Point mutations in an antibody Fv designed against the bacterial toxin HicA

The starting design was an antibody Fv modelled against helices and adjoining loops of the bacterial toxin HicA, with the heavy chain supplying most of the interface. All structures and outcomes described here were computed rather than measured. Numbering is sequential along each chain.

Target sequence: MPRKLPQVSGDELLRALKRLGFVEQRQRGSHVHLKRLSDNRRLTVPIHKGKTIPPGTLRAILRDGELSVEDLIANL

Starting design: VH: EVQLQESGPSLVKPSQTLSLTCSVTGDSITSGFWNWIRKFPGNKLEYMGYIDYDGYTRYNPSLESRISITRDTSKNQYYLQLNSVTTEDTATYFCARMKTGLTIDYWGQGTTLTVSS VL: QAVVTQESALTTSPGETVTLTCRSSTGAIASHNIVNWVQEKPDHLFTGLIGGFLKRIPGVPARFSGSLIGDKAALTITGAQTEDEAIYFCALKGPNKWVFGGGTKLTVL

Structure prediction before any mutation:
């Protein structure tokens, strides 16, 4: 794998997703729901203070958003 | 330094399956998104679909019943298969890279395929 | 179904500034939209110019810039050169596909 998946918190991921065109719609408990207005793609990000997002969960979020690791790194 | 090169037959008969190869050098297909795009006579471009860094695919809905995109990471190649072709599938076929999900940056040279009896 | 419309042809001269436009049938192209611009030279030589959020792709000459003008996306070539004679396509990213415009043939005389 040419690029390593970074360790990020939910807050760091939310910030990156907003730079990538996602808009926070609502928060429901520990989950923040976002939508990208260009293509109506929806994402849900778990927020747990002081914790990084598990790698498998982060990978699934990126795939659901049509985002690469390069997209994430460039917007952290 | 990233290069994509299409290869495959130049002529296919109606009802057969079109099969093309994209060979990638200068980057790994295990990162980014790897696309097929075709250009019809008359300058009409049509996006066909991609295979991503994890092997998941996404297809243009208009082609979904006929298209398959696969890869061989050990050869750094990805493939297009289009079933049940008609003369309307006559086009120049391109592979193209999206290093990010936002930008199509590198294109292959294209390979022209004619569907004719 | 989205239809993306471009000028069919434009003519400019070396050193002049020319702007190509791209319009969507589904509404205004806004800052949240993902628009790409690509150049086609003979024989099927495609090169990406402008990527998402109007960013110039690395290695592309600085004379190429992307912008939004009113409801449309725009590609501006500031100080056109003879090698810029080409067909220029815009592409809008949708949920499951890119939608390309019909291309603008730019002649540089």
């Amino acid at each position: 794998m040419p690029r390593k998946l970074p360790q990020v918190s939910g807050d760091e991921l939310l910030r990156a997703l907003k730079r990538l065109g996602f808009v926070e719609q609502r928060q429901r408990g520990s989950h923040v729901h976002l939508k990208r207005l260009s293509d109506n793609r929806r994402l849900t990000v778990p927020i747990h203070k002081g914790k990084t997002i598990p790698p498998g969960t982060l990978r699934a979020i990126l795939r659901d958003g049509e985002l690469s690791v390069e997209d994430l790194i460039a917007n952290l | 330094e990233v290069q994509l090169q299409e290869s495959g037959p130049s002529l296919v008969k109606p009802s057969q399956t079109l099969s093309l190869t994209c060979s990638v050098t200068g980057d790994s297909i295990t990162s980014g998104f790897w696309n097929w795009i075709r250009k019809f006579p008359g300058n009409k471009l049509e996006y066909m679909g991609y295979i991503d860094y994890d092997g998941y695919t996404r297809y243009n809905p208009s082609l979904e019943s006929r298209i398959s995109i696969t890869r061989d990471t050990s050869k750094n190649q990805y493939y297009l298969q289009l079933n049940s072709v008609t003369t309307e599938d006559t086009a120049t076929y391109f592979c193209a890279r999206m290093k990010t999900g936002l930008t199509i940056d590198y294109w292959g040279q294209g390979t022209t395929l004619t569907v004719s009896s | 179904q989205a239809v993306v419309t471009q000028e069919s042809a434009l003519t400019t001269s070396p050193g002049e500034t020319v702007t190509l436009t791209c319009r969507s049938s589904t509404g205004a192209i806004a800052s949240h939209n993902i628009v790409n611009w690509v150049q086609e030279k003979p024989d099927h030589l495609f090169t990406g110019l402008i990527g998402g959020f109007l960013k110039r792709i690395p290695g592309v000459p600085a004379r190429f810039s992307g912008s939004l003008i009113g409801d449309k996306a725009a590609l501006t070539i500031t100080g056109a050169q003879t090698e810029d004679e080409a067909i220029y396509f815009c592409a809008l990213k949708g949920p499951n596909k890119w939608v390309f415009g019909g291309g603008t043939k730019l002649t540089v005389l």

The Fv was centred on the target loop E66, L67 and S68. Heavy-chain F33 and Y53 lay against this loop, while heavy-chain Y50 and R58 and light-chain K93 made polar contacts with target E66. On the flanking target helices, heavy-chain D54 paired with R59 and R63, and CDR-H3 met E70 and D71. The light chain also covered target L20 and the stretch from L37 to R41. Each mutant was made from, and compared with, the best design so far, termed the reference.

Once light-chain G94V was introduced, the Fv was predicted to bind about as tightly as before. This CDR-L3 position only grazed target D39, whether as glycine or valine. The neighbouring light-chain P95 lost its backbone hydrogen bond to target R41, apparently at little cost, and the starting design remained the reference.

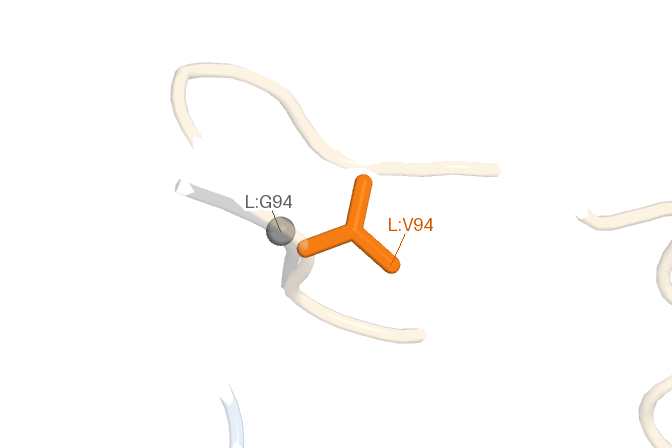
Light-chain G94V, with no target residue near enough to draw; close-ups show old side chains in gray, new ones in orange and target residues in blue. The close-ups each come from a single predicted structure, whose polar contacts are dashed; the text counts only contacts that most of the models share.

Heavy-chain T100L was strongly unfavorable for predicted binding. The CDR-H3 threonine had rested against target D71, whereas the leucine could not be placed reliably. A larger, wholly nonpolar side chain may be a poor neighbour for that carboxylate.

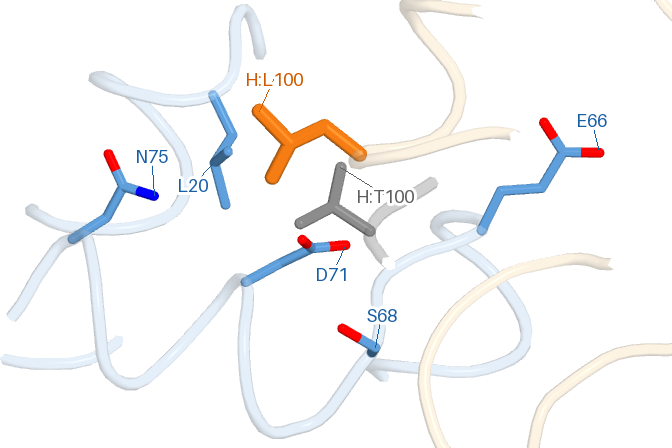
Heavy-chain T100L with target L20, E66, S68, D71 and N75.

Judged against the reference, the heavy-chain L102W mutant had a looser predicted hold on the target. The CDR-H3 leucine had been in marginal contact with target L20, R36 and D71. Tryptophan settled against L20, but light-chain F53 lost its own contact there, light-chain H32 left target S38, and heavy-chain D54 lost its salt bridge to target R63. The bulky indole seemed to gain its place at the expense of existing contacts.

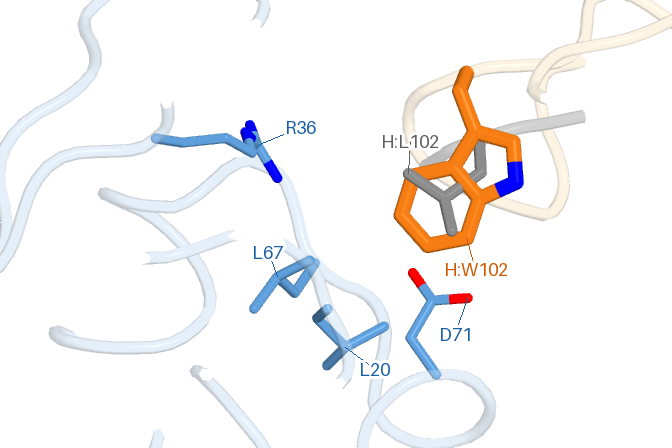
Heavy-chain L102W with target L20, R36, L67 and D71.

With heavy-chain Y53V, the Fv became a much weaker binder in the prediction. The CDR-H2 tyrosine had covered target L67 and S68 and hydrogen-bonded to the L67 backbone. No dependable pose emerged for valine, which has neither the reach nor the hydroxyl likely needed for that role.

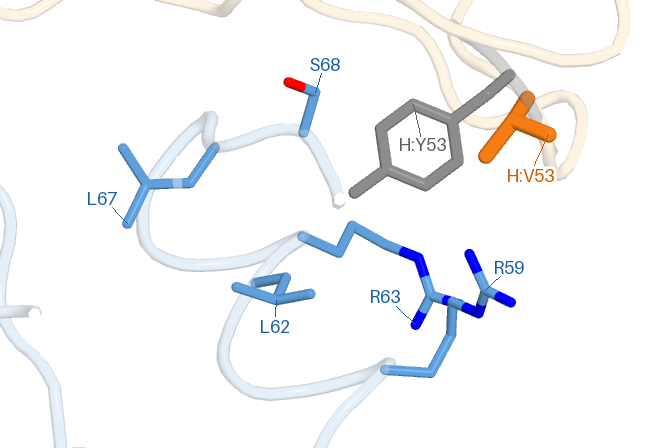
Heavy-chain Y53V with target R59, L62, R63, L67 and S68.

The computed effect of heavy-chain G32K on binding was unfavorable. This CDR-H1 glycine had sat just within reach of target S68 and E70. Although a lysine might in principle pair with E70, its placement was uncertain, and the contacts did not explain the loss.

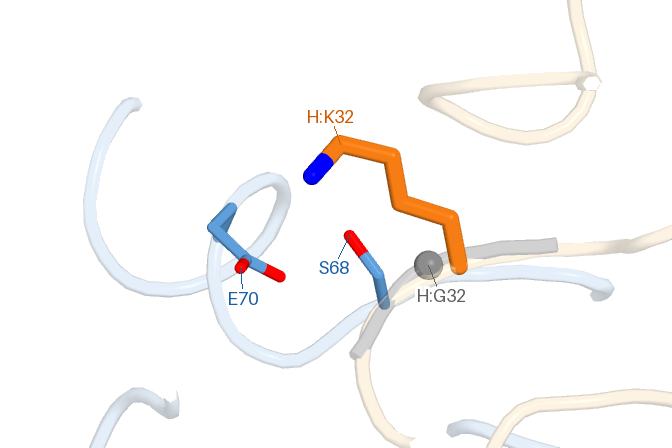
Heavy-chain G32K with target S68 and E70.

Relative to the reference, the modelled grip of the heavy-chain F33Y mutant was far looser. The CDR-H1 phenylalanine had lain across target E66, L67 and S68, and the tyrosine could not be positioned with confidence. Since the two differ only by a hydroxyl, the site may lack the room or the hydrogen-bonding partner for that group.

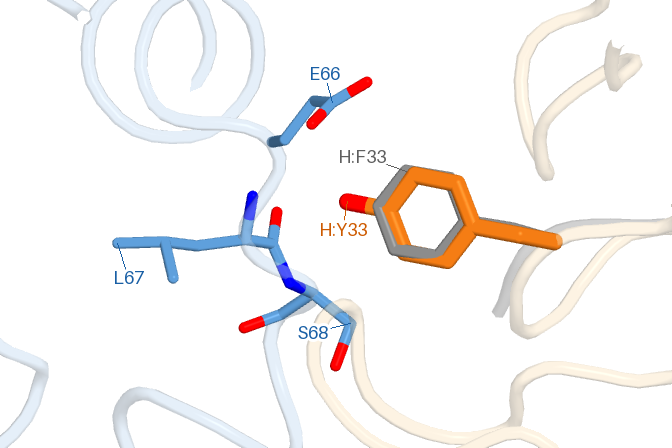
Heavy-chain F33Y with target E66, L67 and S68.

Introducing light-chain A30T left predicted binding essentially unchanged. Neither residue made a persistent target contact from this CDR-L1 position, and the loss of packing between light-chain H32 and target S38 appeared to matter little. The reference was still the starting design.

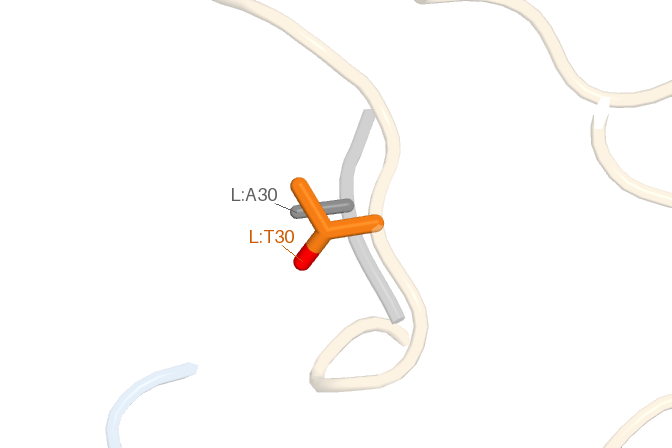
Light-chain A30T, with no target residue near enough to draw.

Heavy-chain M98R was favorable for predicted binding. Methionine at this CDR-H3 position had made no lasting target contact, whereas arginine formed a salt bridge with target E66. Heavy-chain Y50 gave up its hydrogen bond to E66, heavy-chain R58 lost its packing and salt bridge there, and light-chain K93 came near the like-charged target R41. Bringing a long, positive side chain to this acidic surface presumably outweighed those costs. The mutant became the reference.

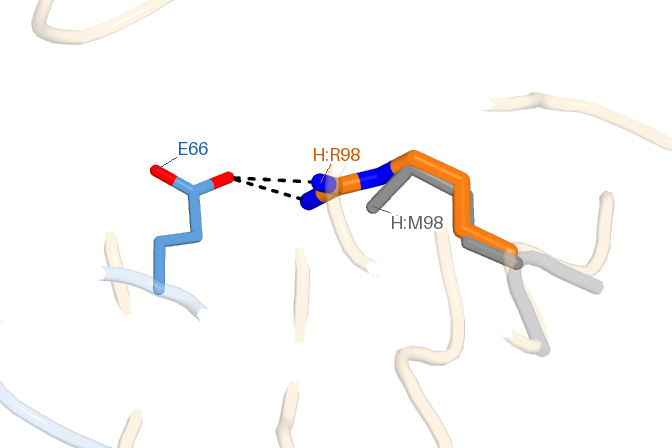
Heavy-chain M98R with target E66.

Compared with that reference, the heavy-chain G101N mutant was predicted to hold the target more firmly. Asparagine kept the backbone hydrogen bond that glycine had made to target D71 and added a hydrogen bond to target N75, one helical turn along, which plausibly gave CDR-H3 a further anchor. Heavy-chain Y50 and R58 regained their E66 contacts as heavy-chain R98 lost its salt bridge there. Heavy-chain T100 also eased away from D71, and heavy-chain Y53 lost a hydrogen bond to the target R63 backbone. G101N was carried forward with M98R.

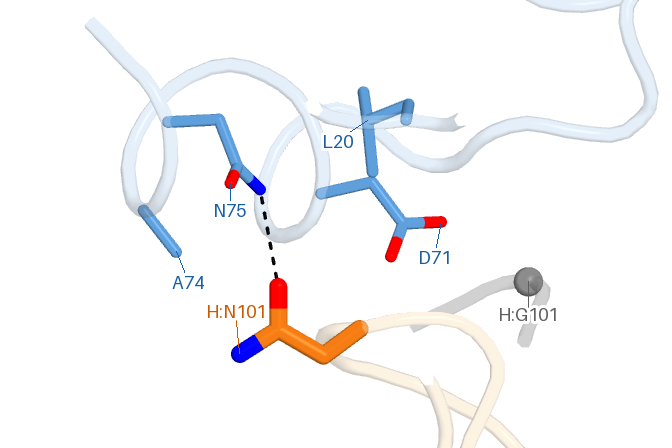
Heavy-chain G101N, with the old binder laid onto the new pose, and target L20, D71, A74 and N75.

After heavy-chain L102F was introduced, the Fv was expected to bind neither more tightly nor more weakly. In the current reference, the leucine rested on target L67 and made a backbone hydrogen bond to target D71. Phenylalanine contacted both L67 and target R36 but lacked that bond, and heavy-chain K99 lost its salt bridge to target E70. Gains and losses appeared to cancel, and leucine was retained.

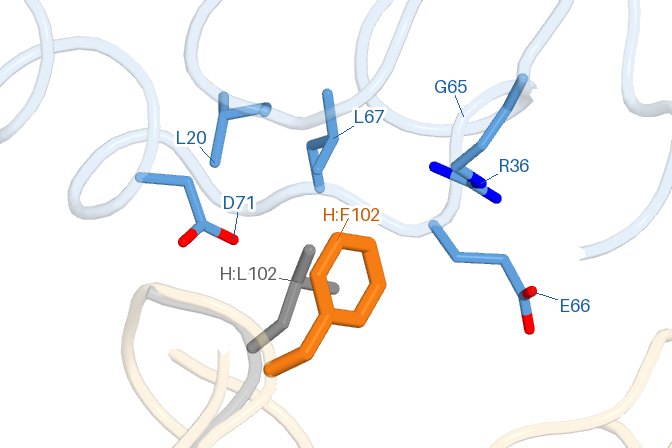
Heavy-chain L102F with target L20, R36, G65, E66, L67 and D71.

Light-chain G94Y had an unfavorable effect on modelled binding. Like glycine, tyrosine only brushed target D39, adding a marginal contact with E66. Nearby, light-chain K93 lost a salt bridge to D39 and light-chain P95 its backbone hydrogen bond to target R41, while heavy-chain K99 lost its salt bridge to target E70. New contacts from heavy-chain R58 to the target R63 backbone and from light-chain F53 to target R19 did not compensate. Since valine had been tolerated earlier, the larger ring may have disturbed the seating of CDR-L3.

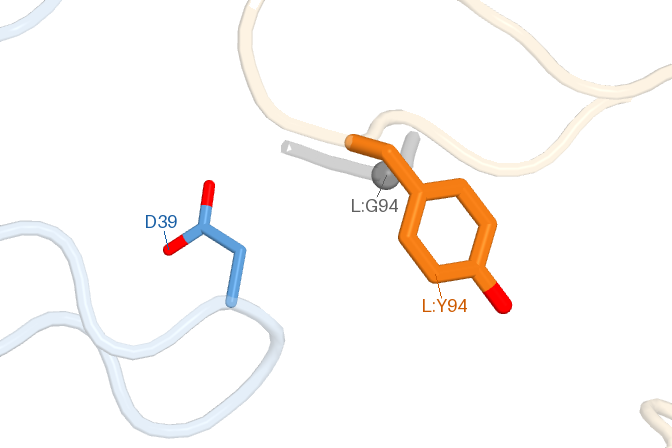
Light-chain G94Y with target D39.

Heavy-chain Y53V, now made in the doubly mutated reference, gave a far looser predicted hold. Tyrosine had lain against target R59 and S68 and hydrogen-bonded to the L67 backbone. Valine touched target P2 instead, and heavy-chain S31 gained a hydrogen bond to target E70. The large loss in both backgrounds suggested that the tyrosine's engagement of the central loop was hard to replace.

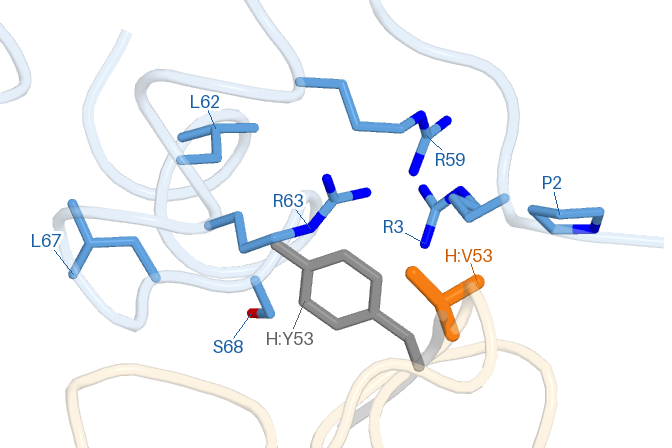
Heavy-chain Y53V with target P2, R3, R59, L62, R63, L67 and S68.

Once heavy-chain K99Q was introduced, predicted binding became much weaker. The CDR-H3 lysine had packed and formed a salt bridge with target E70, while its backbone hydrogen-bonded to target S68. Neutral glutamine kept only glancing contacts. Heavy-chain L102 also disengaged from target L67 and D71, although heavy-chain Y53 gained packing on L67. The cost probably reflected a wider loosening of CDR-H3 as well as the missing charge.

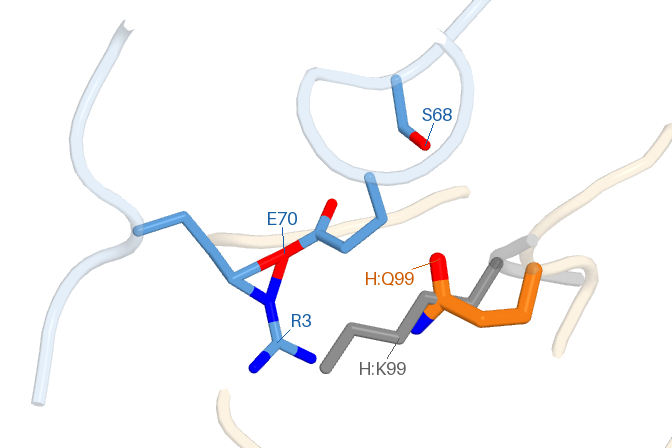
Heavy-chain K99Q with target R3, S68 and E70.

Heavy-chain T100N was computed to be strongly unfavorable for binding. Threonine by now only skimmed target E70, D71 and A74, and asparagine skimmed D71 alone. However, heavy-chain N101 lost its hydrogen bond to target N75 and heavy-chain L102 its contacts with L67 and D71, while heavy-chain Y53 again gained packing on L67. Together with the leucine result, this suggested that the compact, β-branched threonine helped to shape the loop.

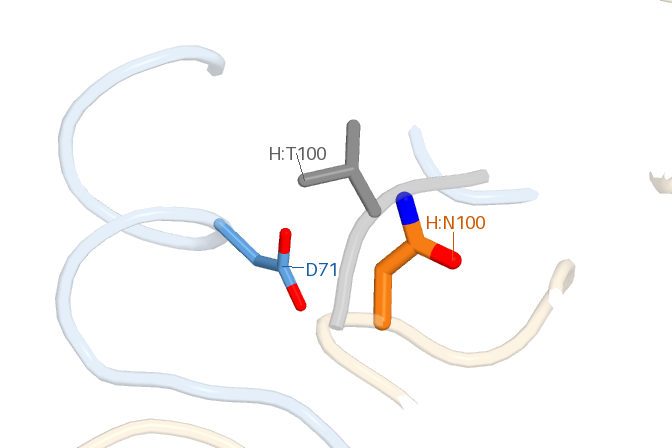
Heavy-chain T100N, with the old binder laid onto the new pose, and target D71.

Judged against the reference, the predicted hold of the heavy-chain R58H mutant was about equally firm. Histidine gave up the CDR-H2 arginine's packing and salt bridge with target E66, but also removed its positive charge from beside target R41, possibly an even trade. Light-chain K93 moved near R41, and light-chain P95 lost its backbone hydrogen bond to that residue. Arginine was kept.

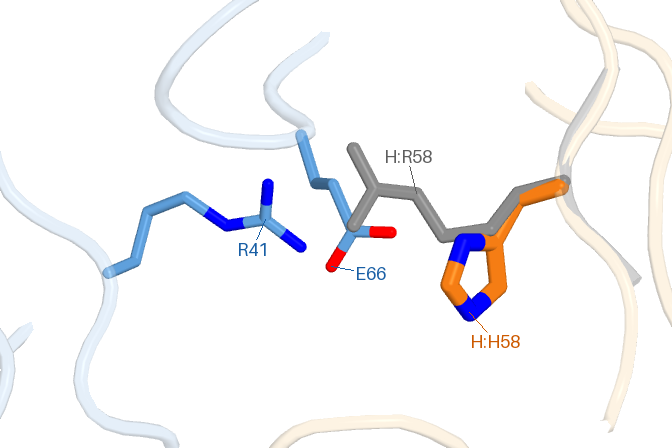
Heavy-chain R58H with target R41 and E66.

With light-chain F53L, the Fv became neither a tighter nor a weaker binder in the model. The CDR-L2 phenylalanine had leaned on target L20, whereas leucine made only faint contact with target R19 and N75. Heavy-chain L102 took up packing on L20, which may have kept this hydrophobic spot covered. The reference was unchanged.

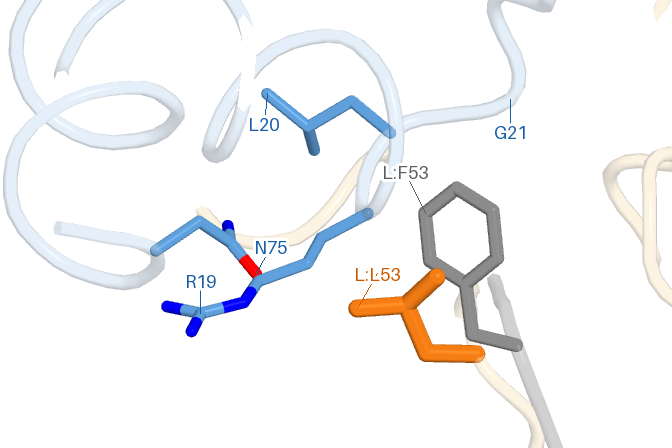
Light-chain F53L with target R19, L20, G21 and N75.

The predicted effect of heavy-chain S31R on binding was favorable. The CDR-H1 serine had scarcely reached target E70. Arginine extended to the target's N-terminus, hydrogen-bonding to the M1 backbone and lying along P2 and R3. Heavy-chain T30 also engaged M1 and P2, and heavy-chain Y53 gained packing on target L67. The wider interface apparently outweighed both the like charge of R3 and the loss of the salt bridge between heavy-chain K99 and target E70. The mutation was retained.

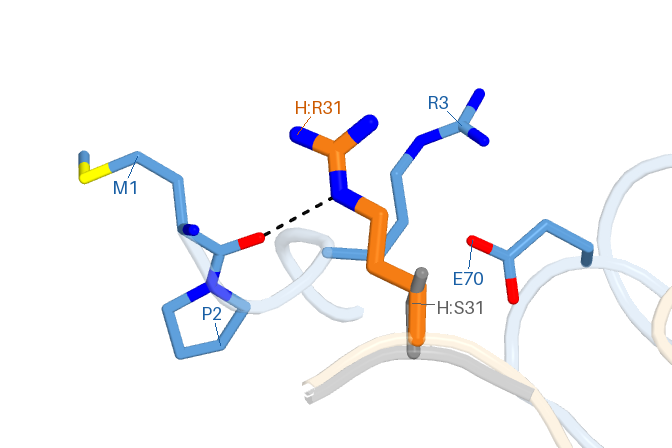
Heavy-chain S31R with target M1, P2, R3 and E70.

The best design overall thus carried heavy-chain S31R, M98R and G101N with an unchanged light chain. It was predicted to bind far better than the starting design, and its interface was modelled with confidence. In this complex, heavy-chain R98 formed a salt bridge with target D71 and a hydrogen bond to the target E66 backbone.

Final design: VH: EVQLQESGPSLVKPSQTLSLTCSVTGDSITRGFWNWIRKFPGNKLEYMGYIDYDGYTRYNPSLESRISITRDTSKNQYYLQLNSVTTEDTATYFCARRKTNLTIDYWGQGTTLTVSS VL: QAVVTQESALTTSPGETVTLTCRSSTGAIASHNIVNWVQEKPDHLFTGLIGGFLKRIPGVPARFSGSLIGDKAALTITGAQTEDEAIYFCALKGPNKWVFGGGTKLTVL

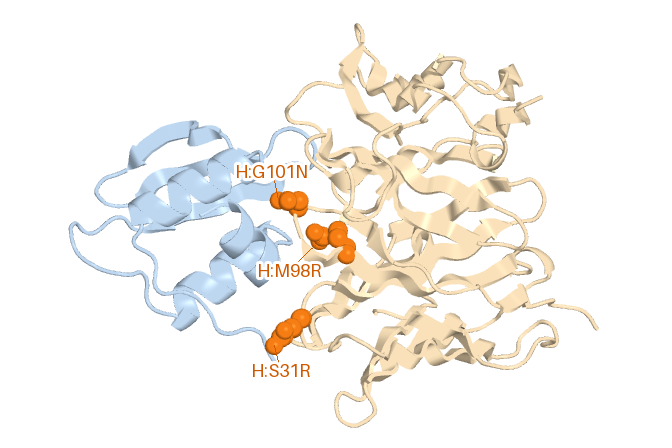
The whole final complex, with the target in pale blue, the binder in pale orange and the side chains that differ from the start as orange spheres.

Taken together, the predictions favored a binder that covered target E66 to S68 with aromatic rings, specifically phenylalanine at heavy-chain position 33 and tyrosine at 53, while heavy-chain D54 faced target R59 and R63. The acidic target residues E66, E70 and D71 were best met by long, basic side chains at heavy-chain positions 98 and 99, although individual salt bridges came and went. Also favored in the heavy chain were threonine at 100, asparagine at 101 to reach target N75, leucine or phenylalanine at 102 against target L67, and arginine at 31 to engage the target's N-terminus. Heavy-chain position 58 and light-chain positions 30 and 53 each tolerated the one replacement tried. The predictions argued against adding a hydroxyl to heavy-chain F33, shortening heavy-chain Y53, neutralizing heavy-chain K99 or replacing heavy-chain T100, and against placing lysine at heavy-chain position 32, tryptophan at heavy-chain position 102 or tyrosine at light-chain position 94.